Mutating a nanobody against a DUF982 protein

The target is a DUF982 domain-containing protein from Alphaproteobacteria.

Target sequence: MKSKLWNSPIRIENPETGMVRTVKTVREAKTVLDRFWPDYHGSQHHLAEQVCDEALKGKSRPSEARRAFIAAAVEAHFHIH

Starting nanobody, numbered sequentially along the chain: QVQLVESGGGLVQAGGSLRLSCAASGFSSNVRAMRWYRQAPGKEREWVAAIKVKGGKTYYADSVKGRFTISRDNAKNTVYLQMNSLKPEDTAVYYCNVPTKIGKPYYKNYWGQGTQVTVSA

The structures and binding changes described here all came from computer predictions, and none was measured.

For the Pro99Val variant, the predicted binding affinity improved. In the binder's CDR3, Pro99 had rested against Glu16, a loop residue of the target. Valine only grazed target Pro15 and Glu16, and binder Ala33 lost its contact with Glu16, so the contacts did not explain the gain. Removing proline's backbone constraint may have let CDR3 settle more comfortably. This variant became the template, the design on which further mutations were made.

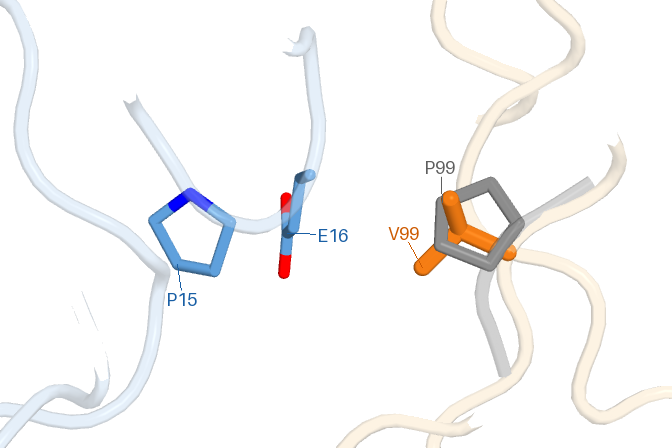
Pro99Val beside target Pro15 and Glu16, with the old side chain in gray, the new one in orange and the target's residues in blue. The close-ups each come from a single predicted structure, whose polar contacts are dashed; the text follows the consensus of the predictions, so the two can differ.

Lys104Arg left the nanobody an equally good binder in the prediction. The CDR3 lysine had lain against target Tyr40, and arginine kept that contact while adding a hydrogen bond to it. An exposed hydrogen bond often just replaces one to water, which may be why it made no difference. The template kept Lys104.

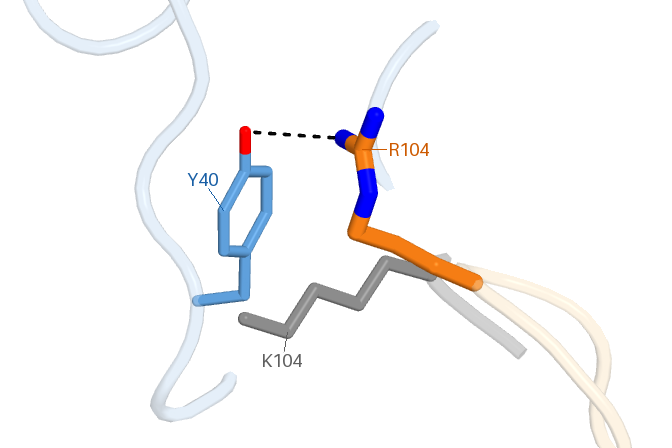
Lys104Arg with target Tyr40.

The binder was next changed by Pro105Ala, with no net effect on predicted binding. Pro105, also in CDR3, had sat against target His77, whereas the smaller alanine only brushed Tyr40, Glu75, Ala76 and His77. The proline ring was apparently dispensable, but a methyl group offered nothing extra. The mutation was not kept.

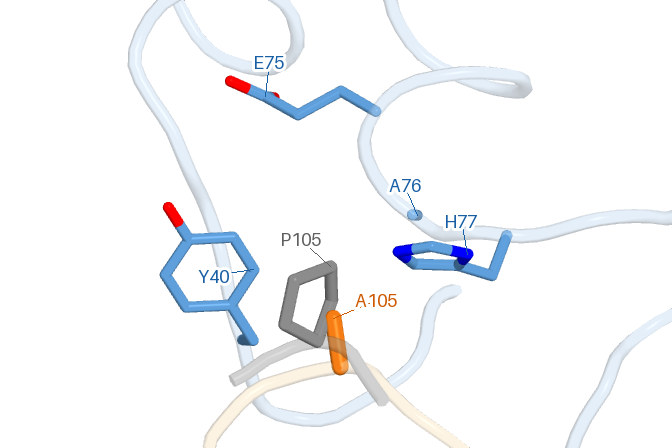
Pro105Ala with target Tyr40, Glu75, Ala76 and His77.

For the Lys104Trp/Tyr107Leu variant, the computed affinity held steady. Trp104 kept the contact with target Tyr40, hydrogen-bonded to its backbone, and reached Gly42 and Glu75. Further along CDR3, Leu107 still covered target Pro15 and Glu16 but could not make the tyrosine's hydrogen bond to Glu16. Binder Arg35 also lost touch with target Gly18. A gain at one position may have offset a loss at the other, though the pair could not show that. The template was unchanged.

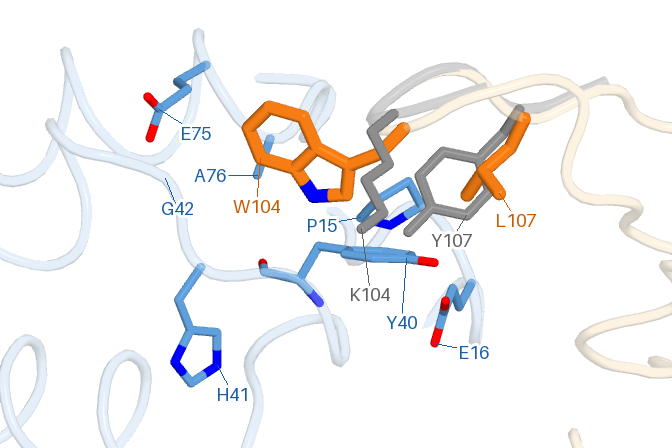
Lys104Trp/Tyr107Leu with target Pro15, Glu16, Tyr40, His41, Gly42, Glu75 and Ala76.

Ala50Tyr/Lys52Thr left the nanobody a far weaker predicted binder. Both CDR2 residues had touched target Thr17, and Lys52 had also formed a salt bridge with Glu16. The variant could not be placed reliably on the target, so there were no new contacts to read. A tyrosine may not have fitted where alanine met Thr17, but the shortened side chain at 52 could also have mattered. Both mutations were dropped.

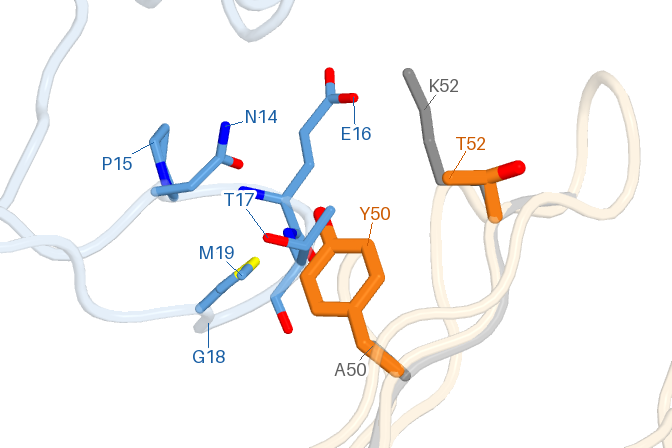
Ala50Tyr/Lys52Thr laid onto the template's pose, with target residues Asn14 through Met19.

When the binder was changed by Lys52Leu, what followed was an enhancement of predicted binding. Leucine gave up the salt bridge with target Glu16 and kept the contact with Thr17. That bridge was evidently expendable, perhaps because binder Arg32, Arg35 and Tyr107 already surrounded Glu16. A nonpolar side chain may also have suited the threonine's methyl group, at a lower cost in shed water than lysine. The template now carried Pro99Val/Lys52Leu.

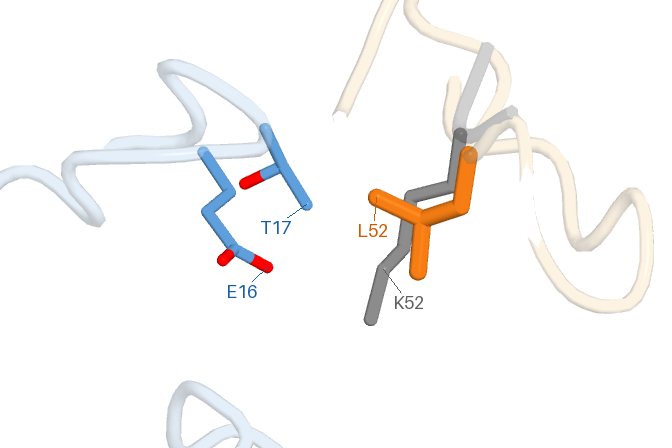
Lys52Leu with target Glu16 and Thr17.

For the Ala50Phe/Tyr59Phe variant, the predicted affinity declined sharply. In the template, both of these CDR2 side chains had lain against target Thr17, and the variant gave no trustworthy bound structure. As before, an aromatic ring at position 50 came with a large loss, which suggested crowding, although Tyr59 had lost its hydroxyl in the same step. The template stayed as it was.

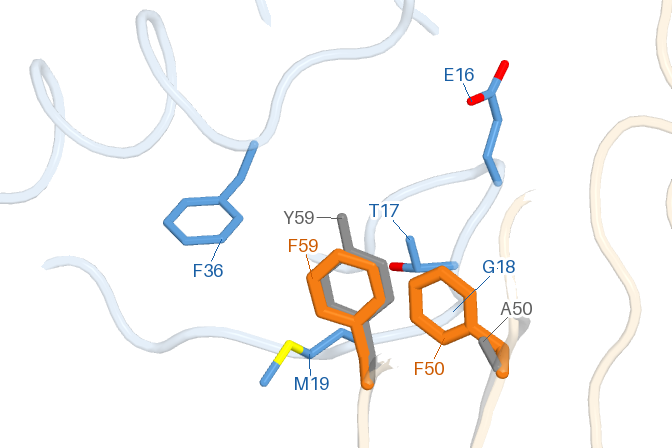
Ala50Phe/Tyr59Phe laid onto the template's pose, with target Glu16, Thr17, Gly18, Met19 and Phe36.

Tyr107Phe made the nanobody a weaker binder in the model. The phenylalanine ring still lay over target Pro15 and Glu16 and also touched His77, but the hydrogen bond to Glu16 went with the hydroxyl. That pointed to a useful role for the bond. Leucine had lacked it too without a net loss, but on an earlier template and alongside Trp104, which may have compensated. Tyr107 was retained.

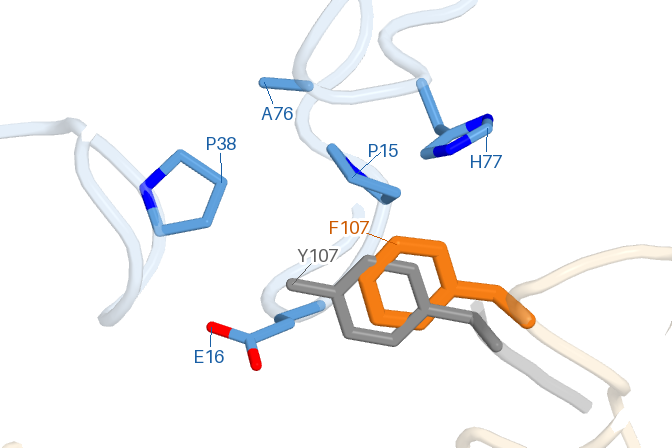
Tyr107Phe with target Pro15, Glu16, Pro38, Ala76 and His77.

The binder was then changed by Tyr59Phe alone, and predicted binding was essentially unaffected. Phenylalanine kept the contact with target Thr17 and added one with Met19, so the ring seemed sufficient here without its hydroxyl. This also made Ala50Phe the likely cause of the large loss in Ala50Phe/Tyr59Phe. With nothing gained, the template kept Tyr59.

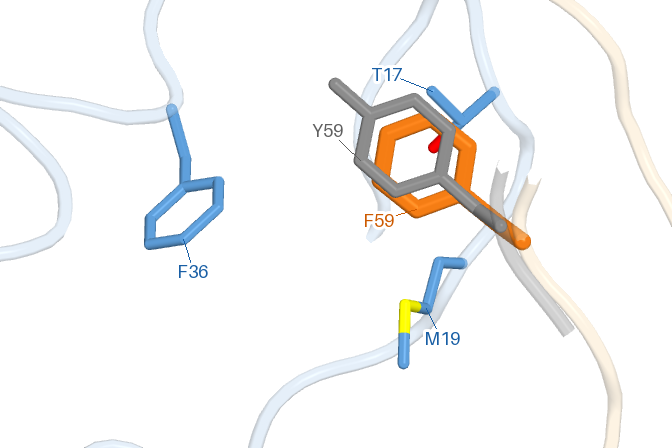
Tyr59Phe with target Thr17, Met19 and Phe36.

For the Arg35Gly/Tyr107Glu variant, the computed affinity fell steeply. Arg35 in CDR1 had hydrogen-bonded to the backbone of target Glu16 and lain against Thr17, while Tyr107 had covered Pro15 and bonded to Glu16. No dependable complex emerged for the variant. Glycine removed one side chain entirely, and glutamate would have brought a negative charge close to Glu16. Either could have been enough, and neither was carried forward.

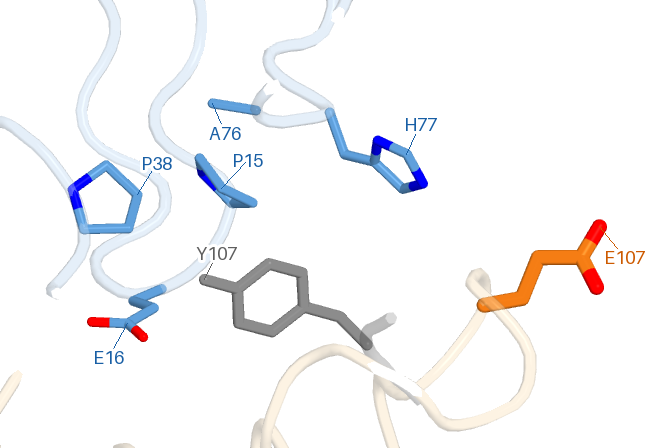
The Tyr107Glu mutation of this variant laid onto the template's pose, with target Pro15, Glu16, Pro38, Ala76 and His77.

Lys101Arg/Pro105Val left the nanobody a stronger predicted binder. In CDR3, Lys101 had only skimmed target Tyr40, whereas arginine formed salt bridges with both Glu16 and Asp39. Its broad guanidinium group is well suited to spanning neighboring carboxylates. Val105 kept the proline's contacts with target Ala76 and His77, added Tyr40, and made a backbone hydrogen bond to His77. Unlike proline, valine has a backbone NH, and it has more nonpolar surface than the alanine tried earlier. Both mutations looked useful, but their shares could not be separated. Both joined Pro99Val/Lys52Leu in the template.

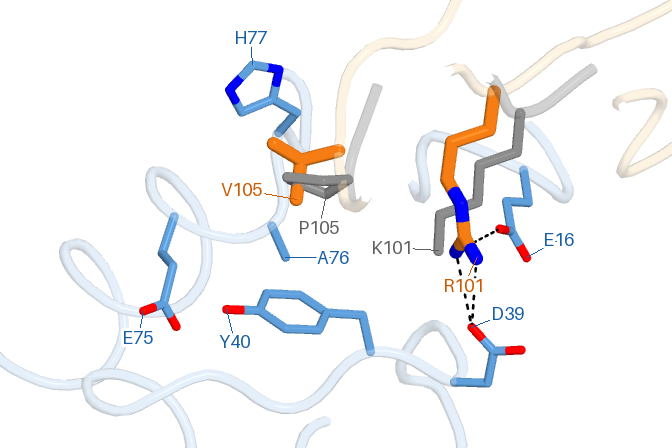
Lys101Arg/Pro105Val with target Glu16, Asp39, Tyr40, Glu75, Ala76 and His77.

The binder was changed by Arg32His, and a severe impairment of predicted binding followed. Arg32 in CDR1 had formed salt bridges with target Glu16 and Asp39. Histidine, shorter and mostly uncharged, kept only a contact and a hydrogen bond with Glu16. The effect spread to CDR3, where Val105 lost its contact with target Ala76 and its bond to His77, and Tyr107 lost its bond to Glu16. The arginine may therefore have steadied the whole arrangement, and it stayed in the template.

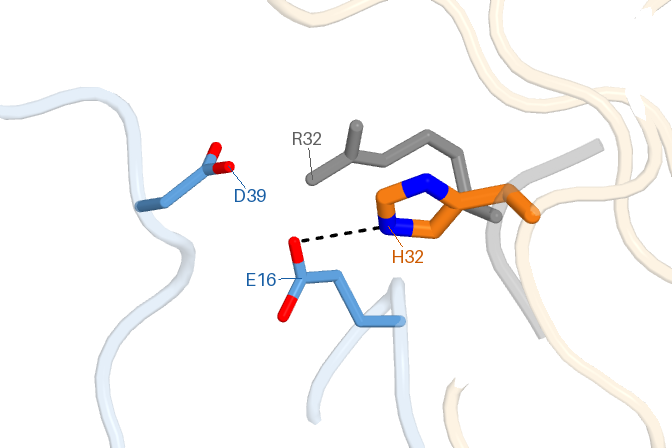
Arg32His with target Glu16 and Asp39.

For the Tyr107Ile variant, the modelled affinity dropped a long way. Tyrosine had touched target Pro15, Glu16 and His77 and hydrogen-bonded to Glu16, but isoleucine reached only Pro15. Binder Arg101 lost its salt bridge with Asp39, and Val105 came away from Tyr40 and Ala76. A new salt bridge from binder Lys54 to Asp39 did not make up for this. The short, branched side chain probably supported CDR3 less well than a ring, and the mutation was discarded.

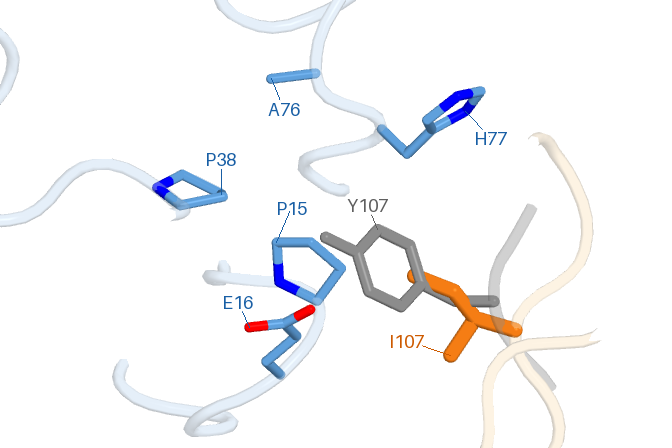
Tyr107Ile with target Pro15, Glu16, Pro38, Ala76 and His77.

Ala33Arg left the nanobody a much weaker binder by prediction. This CDR1 alanine had sat directly against target Glu16, and the variant had no convincing docked position. Although arginine complements glutamate in charge, there was probably no room for it, and Arg32, Arg35 and Arg101 already supplied positive charge nearby. The template kept Ala33.

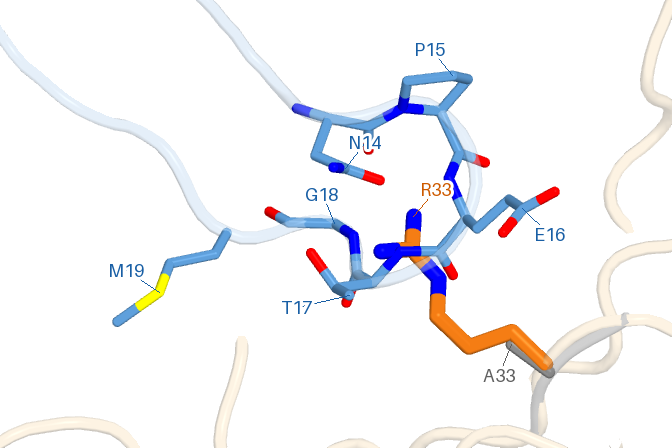
Ala33Arg laid onto the template's pose, with target residues Asn14 through Met19.

With the binder changed by Arg32Asn, predicted binding was impaired. Asparagine made only a glancing contact with target Glu16, and the arginine's salt bridges to Glu16 and Asp39 were gone. Binder Arg101 also lost its bridge to Glu16, and Val105 lost its Ala76 contact and His77 bond. New contacts from binder Leu52 to Glu16 and from Tyr59 to target Phe36 may have softened the loss. The template was left alone.

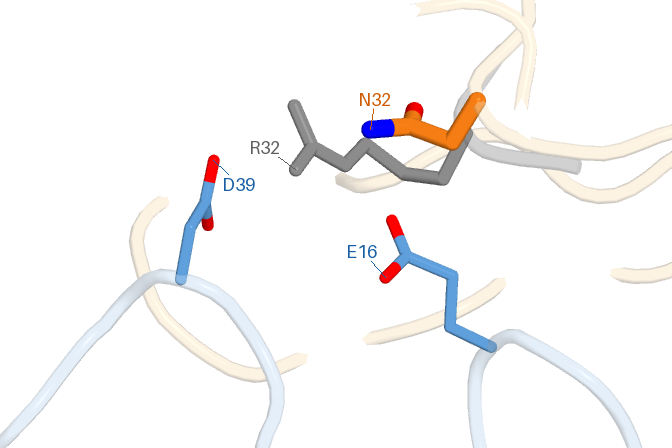
Arg32Asn with target Glu16 and Asp39.

For the Arg35Gln variant, the predicted affinity declined heavily. Arginine had run along target Thr17 and Gly18 and hydrogen-bonded to the Glu16 backbone, and with glutamine the binding mode became uncertain. Glutamine can donate hydrogen bonds too, so it presumably lacked the necessary reach or charge. Arg35 was kept.

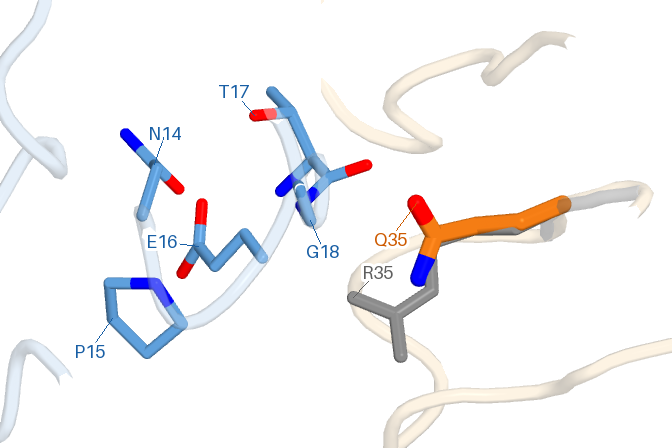
Arg35Gln laid onto the template's pose, with target residues Asn14 through Gly18.

Arg32Gly made the nanobody a far weaker predicted binder. Glycine hardly met target Glu16 and could form neither salt bridge. Binder Leu52 gained a contact with Glu16, but Val105 lost target Ala76, and Tyr107 lost both its His77 contact and its bond to Glu16. That bond had also broken with histidine at 32 but survived with asparagine, which might explain why asparagine cost less. The template again kept Arg32.

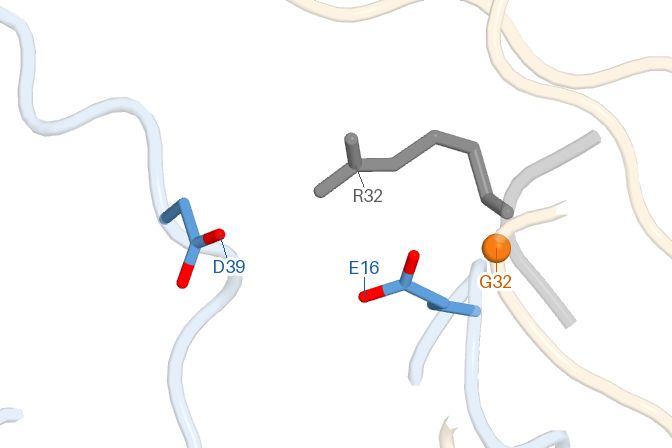
Arg32Gly with target Glu16 and Asp39.

The binder was changed by Arg35Asn, and the result was a large impairment of computed binding. No reliable complex was obtained to compare with the arginine's hold on target Glu16, Thr17 and Gly18. Asparagine is neutral and even shorter than glutamine, so this fitted the same apparent need for a long, positive side chain. The mutation was not adopted.

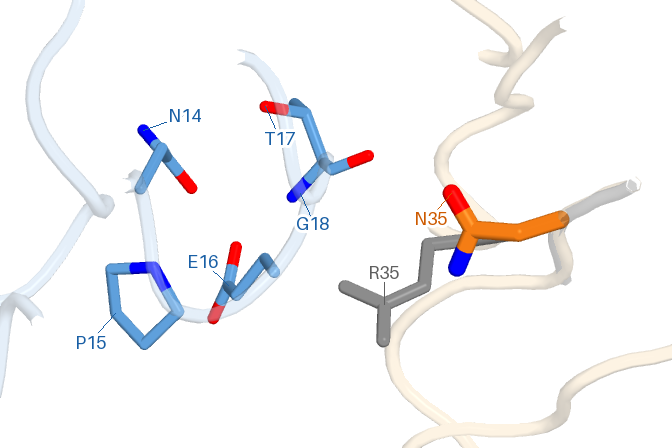
Arg35Asn laid onto the template's pose, with target residues Asn14 through Gly18.

The best design overall was the template carrying Lys52Leu/Pro99Val/Lys101Arg/Pro105Val. It was predicted to bind far better than the starting nanobody, with a confidently modelled interface.

Final sequence: QVQLVESGGGLVQAGGSLRLSCAASGFSSNVRAMRWYRQAPGKEREWVAAILVKGGKTYYADSVKGRFTISRDNAKNTVYLQMNSLKPEDTAVYYCNVVTRIGKVYYKNYWGQGTQVTVSA

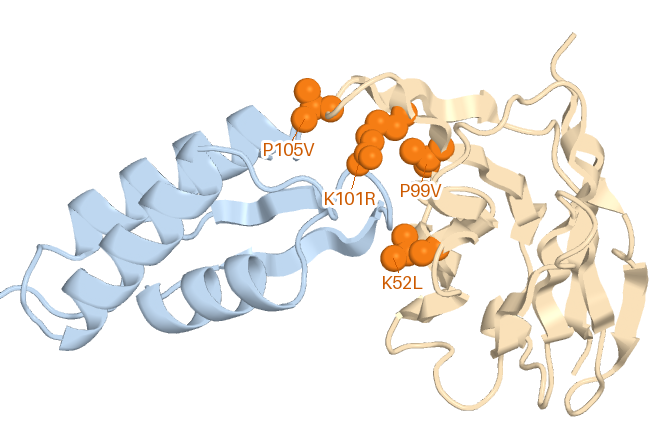
The whole final complex, with the target in pale blue, the binder in pale orange and the side chains that differ from the start as orange spheres.

The predictions favored a binder that gripped the target's Pro15 to Met19 stretch and paired with its acidic Glu16 and Asp39. On the binder, that meant arginine at 32 for both carboxylates, arginine at 35 for the Glu16 backbone, and tyrosine at 107 for its ring and hydroxyl. Target Thr17 was best served by leucine at binder position 52, alanine at 50 and an aromatic ring at 59, while the untested framework Trp47 bonded to its backbone. In CDR3, valine was favored at 99, as was the combination of Arg101 facing the acidic pair and Val105 facing target Tyr40, Ala76 and His77. Position 104 appeared tolerant. The predictions argued against bulky side chains at 33 and probably 50, against shortening or neutralizing Arg32 or Arg35, and against replacing Tyr107 on its own.